Scientist: The target is the Mu-like prophage DNA circulation protein from Bradyrhizobium.

Target sequence: MVGKLLASDSAITDSASFAAQMIDCLNEARAAGATWVTMARVRLQALSESPQSLSATVLVQMIVRLSLAQEARLVTDLEFKSRDDVDSVAKTMAAAFDAAAEIASDDLQAGAYMAIISLQASVTKYLTDTGRQLPRVVNYHVAQTLPALAMAQRFYADASRADDLRNENKVVHPAFMPRDGRMLAV

Starting minibinder: MDEEKSKADLEFRVAKMMFEAIMEVLKFILEEMDDDDGEEEKEEIEKKMKEVEKAFEKTLKKYRKKHKKK

Modelled complex:
Amino acid sequence: MVGKLLASDSAITDSASFAAQMIDCLNEARAAGATWVTMARVRLQALSESPQSLSATVLVQMIVRLSLAQEARLVTDLEFKSRDDVDSVAKTMAAAFDAAAEIASDDLQAGAYMAIISLQASVTKYLTDTGRQLPRVVNYHVAQTLPALAMAQRFYADASRADDLRNENKVVHPAFMPRDGRMLAV
Amino acid sequence: MDEEKSKADLEFRVAKMMFEAIMEVLKFILEEMDDDDGEEEKEEIEKKMKEVEKAFEKTLKKYRKKHKKK
Repeated sequence: MVGKLLASDSAITDSASFAAQMIDCLNEARAAGATWVTMARVRLQALSESPQSLSATVLVQMIVRLSLAQEARLVTDLEFKSRDDVDSVAKTMAAAFDAAAEIASDDLQAGAYMAIISLQASVTKYLTDTGRQLPRVVNYHVAQTLPALAMAQRFYADASRADDLRNENKVVHPAFMPRDGRMLAV
Repeated sequence: MDEEKSKADLEFRVAKMMFEAIMEVLKFILEEMDDDDGEEEKEEIEKKMKEVEKAFEKTLKKYRKKHKKK
């Protein structure tokens, strides 16, 4: 279907209309509060497509590049609690940029390649600078199970951090923190 | 590092990458069009390219203004 559309006048017009619709959709999603995770899902969905023509391949590449650019912008909206969280996002972004740059290079799209590499450098610098200011995750051990509120007061002198501590250890029921777990280095 | 300058650099590079991605598609579409294609359809694609170029030029002006020395 897509291949036939791109081989005709109708297919060419439909491709331009689709591109415009995708740009508007991504911009509207960002304005409506789409997160870094949301844009990453858009990119991954586009990558899961099996295009049957050169035109469909080009459109998929556009969607991947547009969503990746928006991911890069949305990284600055993420709130990181630990250096480990920053490293996780940095690994995801590096893999995405490396893949996009390889495709642009293989297709001899010098302008796109340089733009991808340039943005990757900016994102990498931002994440590195951000991570340097954050504590690492470390392990804790306590002799008895305690509620998250008590543990947060003990470790951080701040019971209001109980939900952060619970979430870091993936605890559903906050009355019983595990005896061995994870916390932010103090 | 100057947080305002770093944010401006990031926004410019985002805009540049988006600009390049869109232009690659539009150039491909124009290259695949036959001479027999409707003049109106070709003009619509060229109009879209001009709109994208104009939008990027606005972003470039903002970026240059923020990096202008006193």

Colleague: Every structure and outcome here is computed, and none has been confirmed by experiment.

Scientist: The first step changes binder Met18 to Glu and Asp36 to Ala. If I order this variant, should I expect better or worse binding than from the starting design?

Colleague: Better; predicted binding improves. Met18, in the binder's first helix, lies against target Leu66 and Ala69. Glutamate keeps the Leu66 contact and adds a hydrogen bond to target Gln70, so a carbon stem with a polar tip may suit this spot. Binder position 36, in a loop, has no lasting target contact either way, though its share cannot be separated out. This variant becomes the parent, the design that further replacements build on.

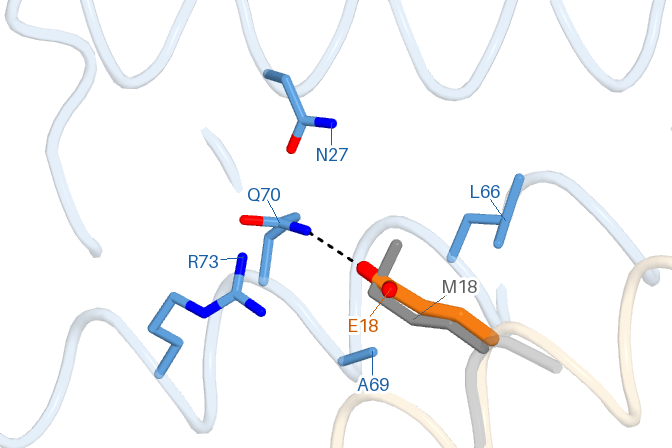
Met18 to Glu near target Leu66, Ala69 and Gln70, with the old side chain gray, the new one orange and target residues blue. Dashes in these pictures mark polar contacts in a single prediction; a bond that most other predictions lack is treated as absent in the text.

Scientist: Is Glu41 to Gln with Ile45 to Ser a gain or a loss for binding, in your view?

Colleague: A large predicted loss, so the parent stays. In the binder's second helix, Glu41 only grazes target Thr13, and Ile45 grazes target Ala16. Both contacts disappear and the binder shifts on the target. Such faint contacts explain little; perhaps small, polar serine removes hydrophobic support between the binder's helices.

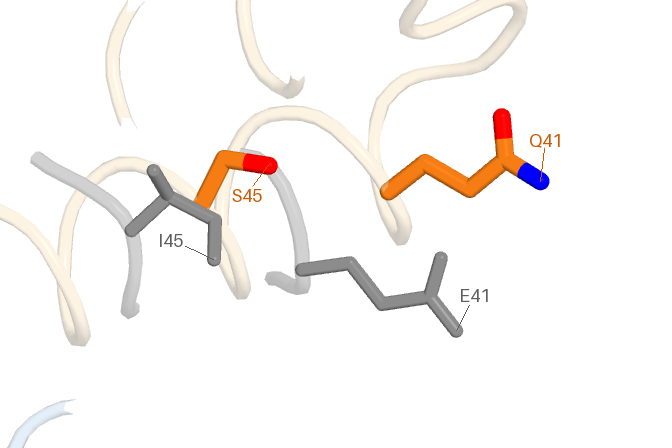
Glu41 to Gln and Ile45 to Ser, with the old binder laid onto the new pose.

Scientist: Is Leu10 to Ala with Val25 to Leu expected to enhance or reduce affinity?

Colleague: It is expected to reduce it sharply. In the parent's first helix, Leu10 brushes target residues including Thr76, Leu119 and Val123, while Val25 rests on target Val58 and Met62. The variant cannot be placed reliably, so its contacts are unknown. Alanine may leave a gap, but either replacement could be responsible.

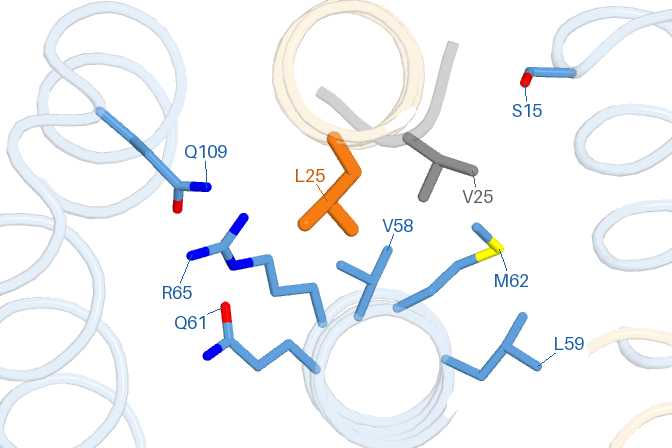
Val25 to Leu, with target Val58, Leu59 and Met62.

Scientist: If we swap in Lys16 to Arg and Phe28 to Leu, does the binder hold on any differently?

Colleague: Yes, it is predicted to lose much of its hold. Both sit in the first helix. Arg16 settles against target Ala115, which lysine only skims, and Leu28 meets target Leu54, Ser55 and Val58, as phenylalanine does. Target Ala16 trades binder Leu26 for Val52. These contacts don't explain the drop, although leucine may cover its patch less fully than a broad aromatic ring.

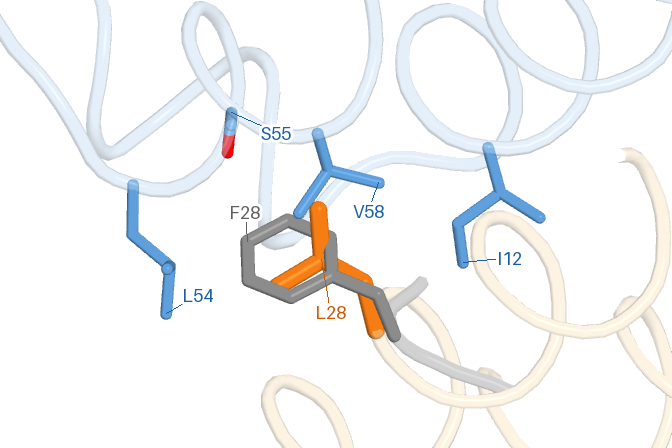
Phe28 to Leu, with target Leu54, Ser55 and Val58.

Scientist: What is the predicted effect on binding of Val25 to Phe with Glu41 to Thr?

Colleague: Negligible. Phe25 keeps valine's contacts with target Val58 and Met62 and also reaches Ser15, Ala19 and Leu59. Thr41 grazes target Thr13, as glutamate does. There appears to be room for a ring at binder position 25, but the wider contact brings no net benefit in this pairing, and the parent stays.

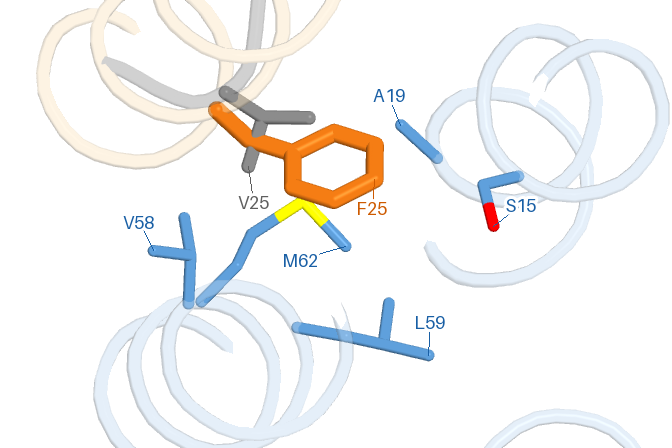
Val25 to Phe, with target Ser15, Ala19, Val58, Leu59 and Met62.

Scientist: Relative to the parent, does Glu20 to Leu with Glu41 to Asn make a tighter or a looser binder?

Colleague: Much looser, as modelled. Glu20, in the first helix, lies along target Gly111, Ala112 and Ala115, whereas leucine hardly reaches them. Binder Glu24 also loses target Gln109, and Asn41 gives up the faint touch on target Thr13. Branched leucine may fit these small residues less well than a longer side chain, though its effect is not isolated.

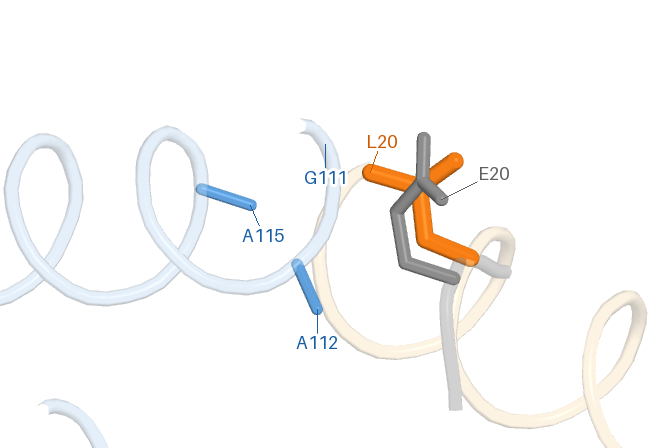
Glu20 to Leu, with target Gly111, Ala112 and Ala115.

Scientist: Suppose I order Met17 to Phe, Leu26 to Gln and Ile29 to Pro together. Better or worse?

Colleague: Far worse; predicted binding drops. In the parent, Met17 nestles among target Arg65, Leu68, Ile116 and Leu119, Leu26 meets target Ala16, and Ile29 meets target Ser15 and Ala16. No dependable arrangement emerges for the variant. Proline lacks the backbone hydrogen a helix needs and may disrupt the first helix, but a rigid ring at 17 or a polar group at 26 could also hurt.

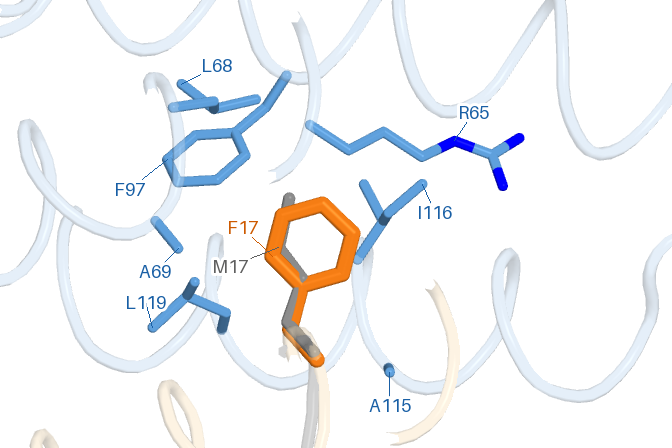
Met17 to Phe, with target Arg65, Leu68, Ile116 and Leu119.

Scientist: Would you call Val25 to Lys with Glu41 to Asp a gain or a loss?

Colleague: A heavy loss, by prediction. The variant's position on the target is uncertain, so any reason is an inference. Val25 faces hydrophobic target Val58 and Met62, where burying lysine's charge would probably be costly. Aspartate keeps the charge at binder position 41 and shortens a side chain that scarcely meets target Thr13.

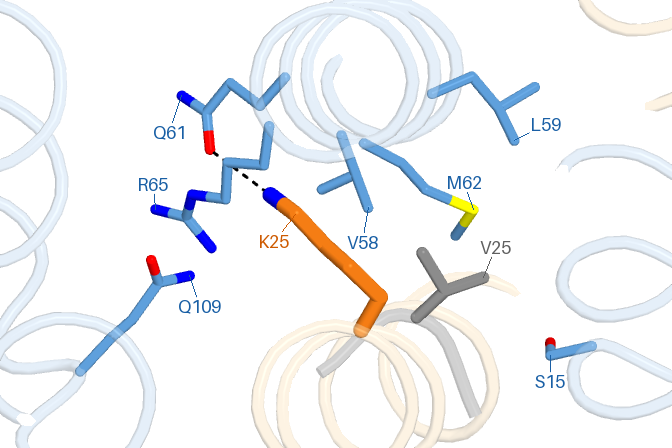
Val25 to Lys, with target Val58, Met62 and Arg65.

Scientist: Should Glu24 to Gly, Leu26 to Glu and Lys48 to Gln enhance affinity or reduce it?

Colleague: They are expected to reduce it greatly. Glycine removes the side chain that rests on target Gln109 and tends to loosen helices. Glutamate puts a charge where Leu26 meets target Ala16. Lys48, in the binder's second helix, has no regular target partner in the parent. The first two are plausible causes, but the modelled complex is too uncertain to tell.

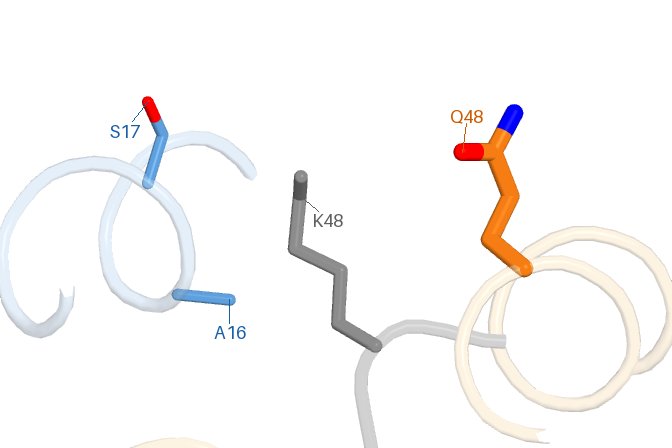
Lys48 to Gln near target Ala16 and Ser17, with the variant laid onto the earlier design's pose.

Scientist: With Ala8 to Ile, Met17 to Leu and Val25 to Tyr, does the binder's hold change?

Colleague: Yes, it is predicted to hold on better, and this becomes the parent. Leu17 keeps target Ile116 and Leu119 and exchanges Arg65 and Leu68 for Ala69 and Ala115, a thoroughly nonpolar setting. Tyr25 reaches the same target residues as the earlier phenylalanine and adds a hydrogen bond to Ser15. Position 8, also in the first helix, stays clear of the target. Leucine's fit and tyrosine's hydroxyl may both help, but no replacement can take sole credit.

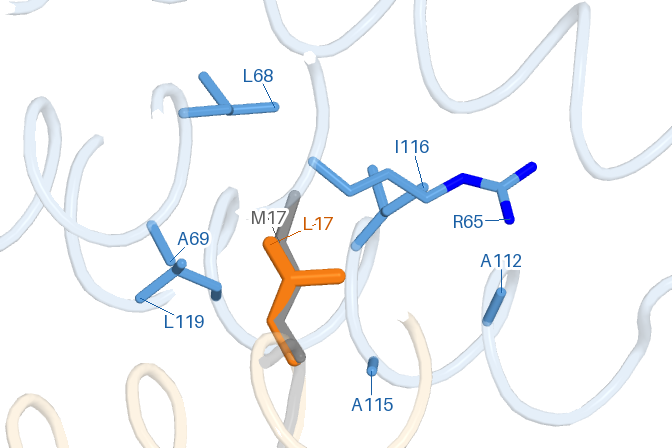
Met17 to Leu, with target Ala69, Ala115, Ile116 and Leu119.

Scientist: Give me a verdict on the computed binding after Ser6 to Ile and Ala21 to Ser.

Colleague: Unchanged. Near the start of the first helix, Ile6 finds target Lys125 and Tyr126, where serine has no stable contact. Ser21 keeps alanine's contact with target Arg65 but loses Leu66. A gain and a loss may cancel, or both may be minor. Neither replacement is kept.

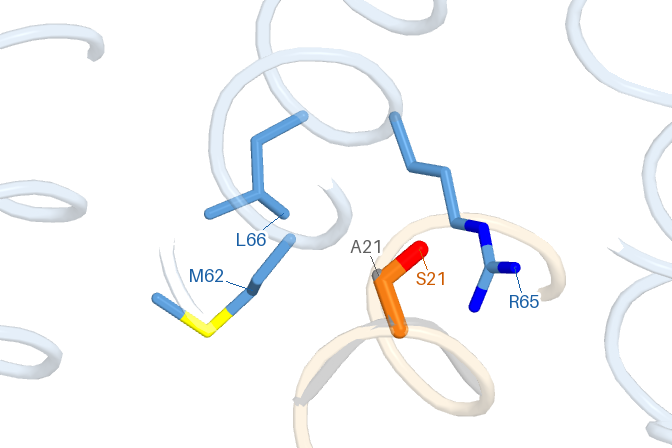
Ala21 to Ser, with target Met62, Arg65 and Leu66.

Scientist: Is the variant with Ile29 to Leu and Gly38 to Ser tighter or looser than the parent?

Colleague: Tighter, in the prediction, and it is the new parent. The local contacts don't explain it: Ile29 touches target Ile12 and Ser15, leucine has no persistent partner, and loop position 38 has none before or after. Elsewhere, binder Lys7 gains target Thr76 and Tyr126, and binder Asp9 takes over from Arg13 in hydrogen bonding to target Ser122. The replacements may subtly alter how the first helix sits.

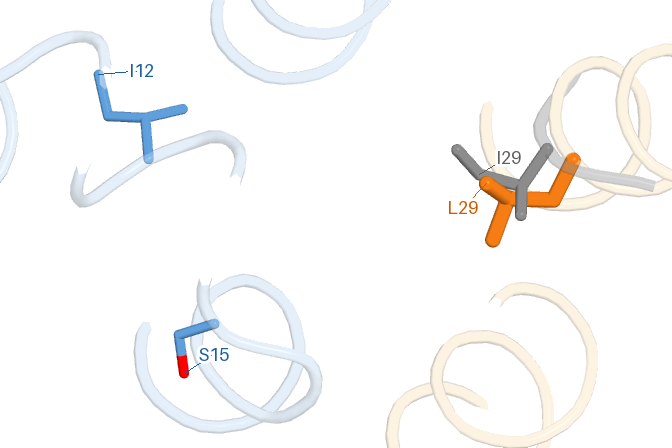
Ile29 to Leu, with target Ile12 and Ser15.

Scientist: I'm considering ordering Glu3 to His with Arg13 to Asn. Does it bind better or worse?

Colleague: Neither; predicted binding is about the same, so the parent stays. In the first helix, His3 turns a glancing contact with target Tyr126 into packing and a hydrogen bond. Asn13 still touches target Ser118 and Leu119 but loses arginine's hydrogen bonds to Ser118. It bonds to target Ser122 instead, in place of binder Asp9. This looks like an even trade of polar contacts.

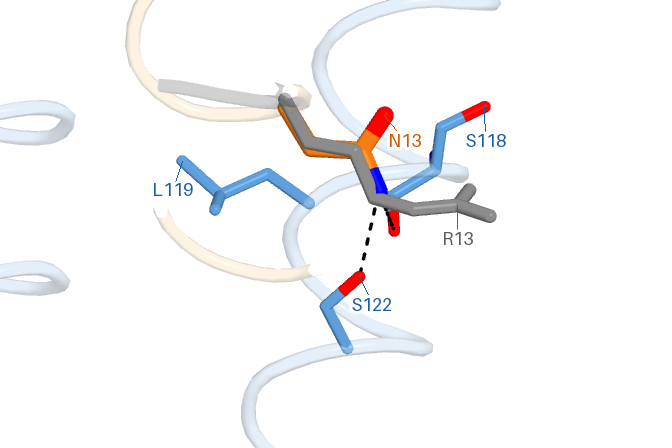
Arg13 to Asn, with target Ser118, Leu119 and Ser122.

Scientist: Do Lys5 to Ile, Met33 to Ala and Glu41 to Ala amount to a gain or a loss?

Colleague: Seemingly a wash in the prediction, and none is kept. These positions have no firm target contact in the parent. Ile5 still has none, Ala33 just brushes target Ile12, and Ala41 brushes target Asp9 and Thr13. They probably tolerate these changes because they lie outside the main interface.

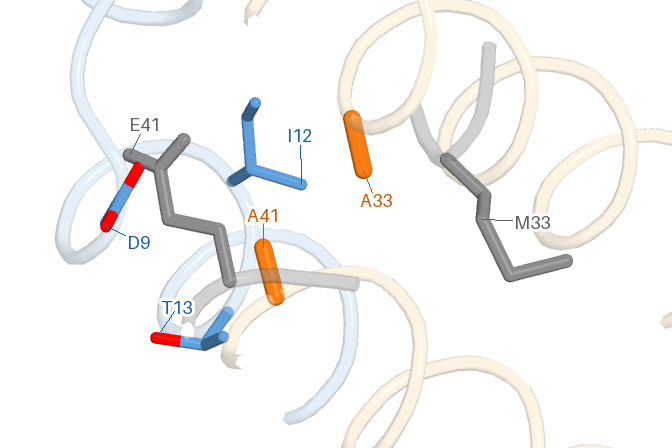
Glu41 to Ala and Met33 to Ala near target Asp9, Ile12 and Thr13, with the old binder laid onto the new pose.

Scientist: What about Asp2 to Glu alongside Glu3 to His and Arg13 to Asn: enhancing or reducing?

Colleague: Expected to be neither. Binder position 2 stays off the target. His3 lies against target Tyr126 and hydrogen bonds to Thr130, while Asn13 bonds to target Ser122 and the backbone of Ser118. Binder Ser6 gains a bond to target Asp129, and binder Asp9 again loses its bond to Ser122. The rearranged polar contacts seem to offer no advantage, so the parent stays.

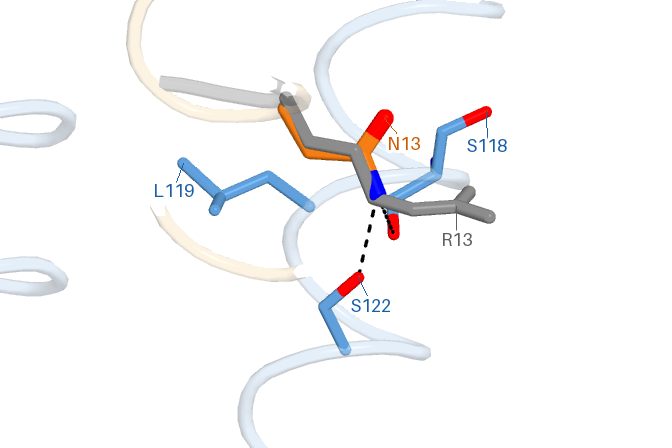
Arg13 to Asn, beside target Ser118, Leu119 and Ser122.

Scientist: If we swap in Lys16 to Arg, Glu18 to Met and Val52 to Tyr, is the hold any different?

Colleague: Yes, the modelled hold is far weaker. Arg16 skims target Ala115, as lysine does. Met18 touches target Ile23, Leu66 and Ala69 but forfeits the hydrogen bond to Gln70. In the second helix, Val52 sits on target Ala19 and Ile23, whereas tyrosine lands on Ala56 and Leu59. The binder shifts, and its Lys7 and Leu10 lose contacts. Tyrosine may be too bulky for valine's site, and the lost bond may add to the cost.

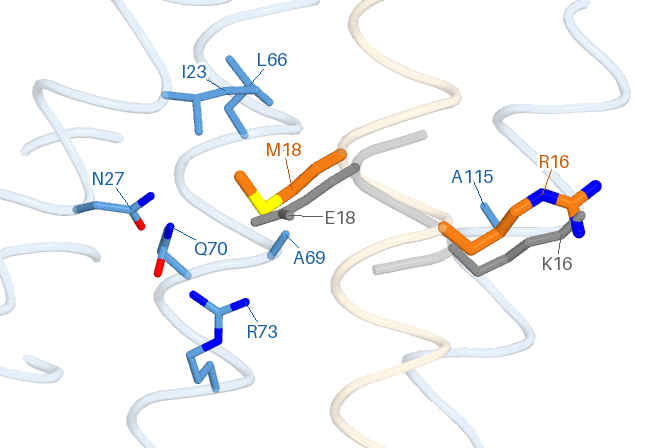
Glu18 to Met and Lys16 to Arg, with target Ile23, Leu66, Gln70 and Ala115.

Scientist: How does predicted binding compare after Glu11 to Asp and Glu20 to Met?

Colleague: Similar. In the first helix, the shorter Asp11 keeps the salt bridge to target Arg73 but no longer packs against it. Met20 covers target Gly111, Ala112 and Ala115 as glutamate does, suggesting that an unbranched shape matters more there than charge. The parent stays.

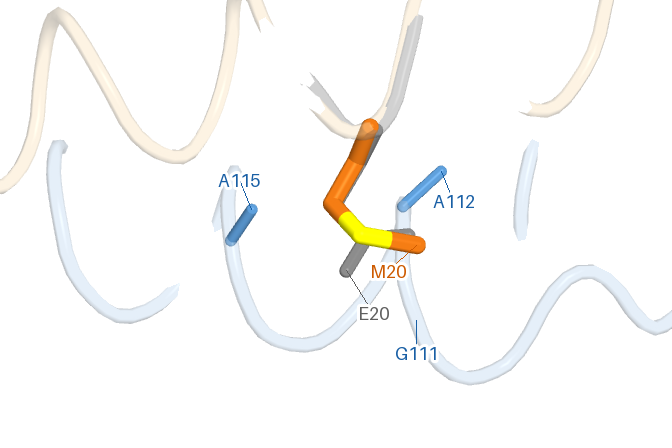
Glu20 to Met, with target Gly111, Ala112 and Ala115.

Scientist: Which design is best overall?

Colleague: The current parent, which carries Ala8 to Ile, Met17 to Leu, Met18 to Glu, Val25 to Tyr, Ile29 to Leu, Asp36 to Ala and Gly38 to Ser. It is predicted to bind far better than the start, with a confidently modelled interface.

Final sequence: MDEEKSKIDLEFRVAKLEFEAIMEYLKFLLEEMDDADSEEEKEEIEKKMKEVEKAFEKTLKKYRKKHKKK

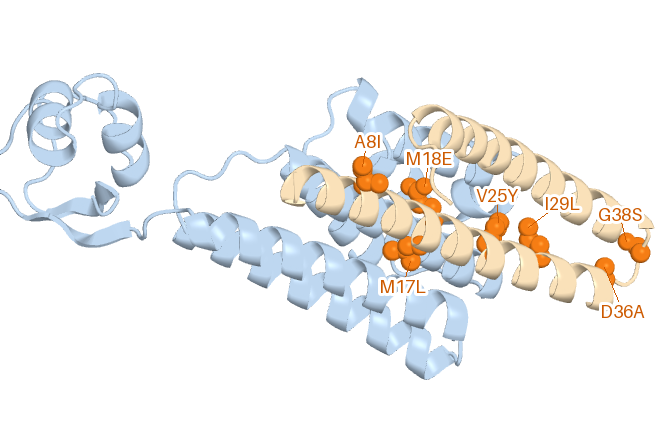
The whole final complex, with the target pale blue, the binder pale orange and side chains that differ from the start as orange spheres.

Scientist: So what does this target want from a binder?

Colleague: The predictions favor a hydrophobic stripe along the first helix: Leu10, Val14 and Leu17 around target Leu119, then Tyr25 and Phe28 around target Val58. Polar side chains border it, with an acid at 11 for target Arg73, a hydrogen bond donor at 13 for target Ser118 or Ser122, Glu18 for target Gln70, and Glu24 for target Gln109. Position 20 seems to suit a long, unbranched side chain. The second helix sets compact Val52 and Ala55 against target Ile23, and pairs Lys58 and Lys62 with target Asp24 and Glu28.

The warnings are less certain, because the replacements come in groups. The predictions disfavor variants that shrink binder Leu10 or Phe28, put charge at 25 or polarity at 26 or 45, add bulk at 52, or bring proline or glycine into the first helix.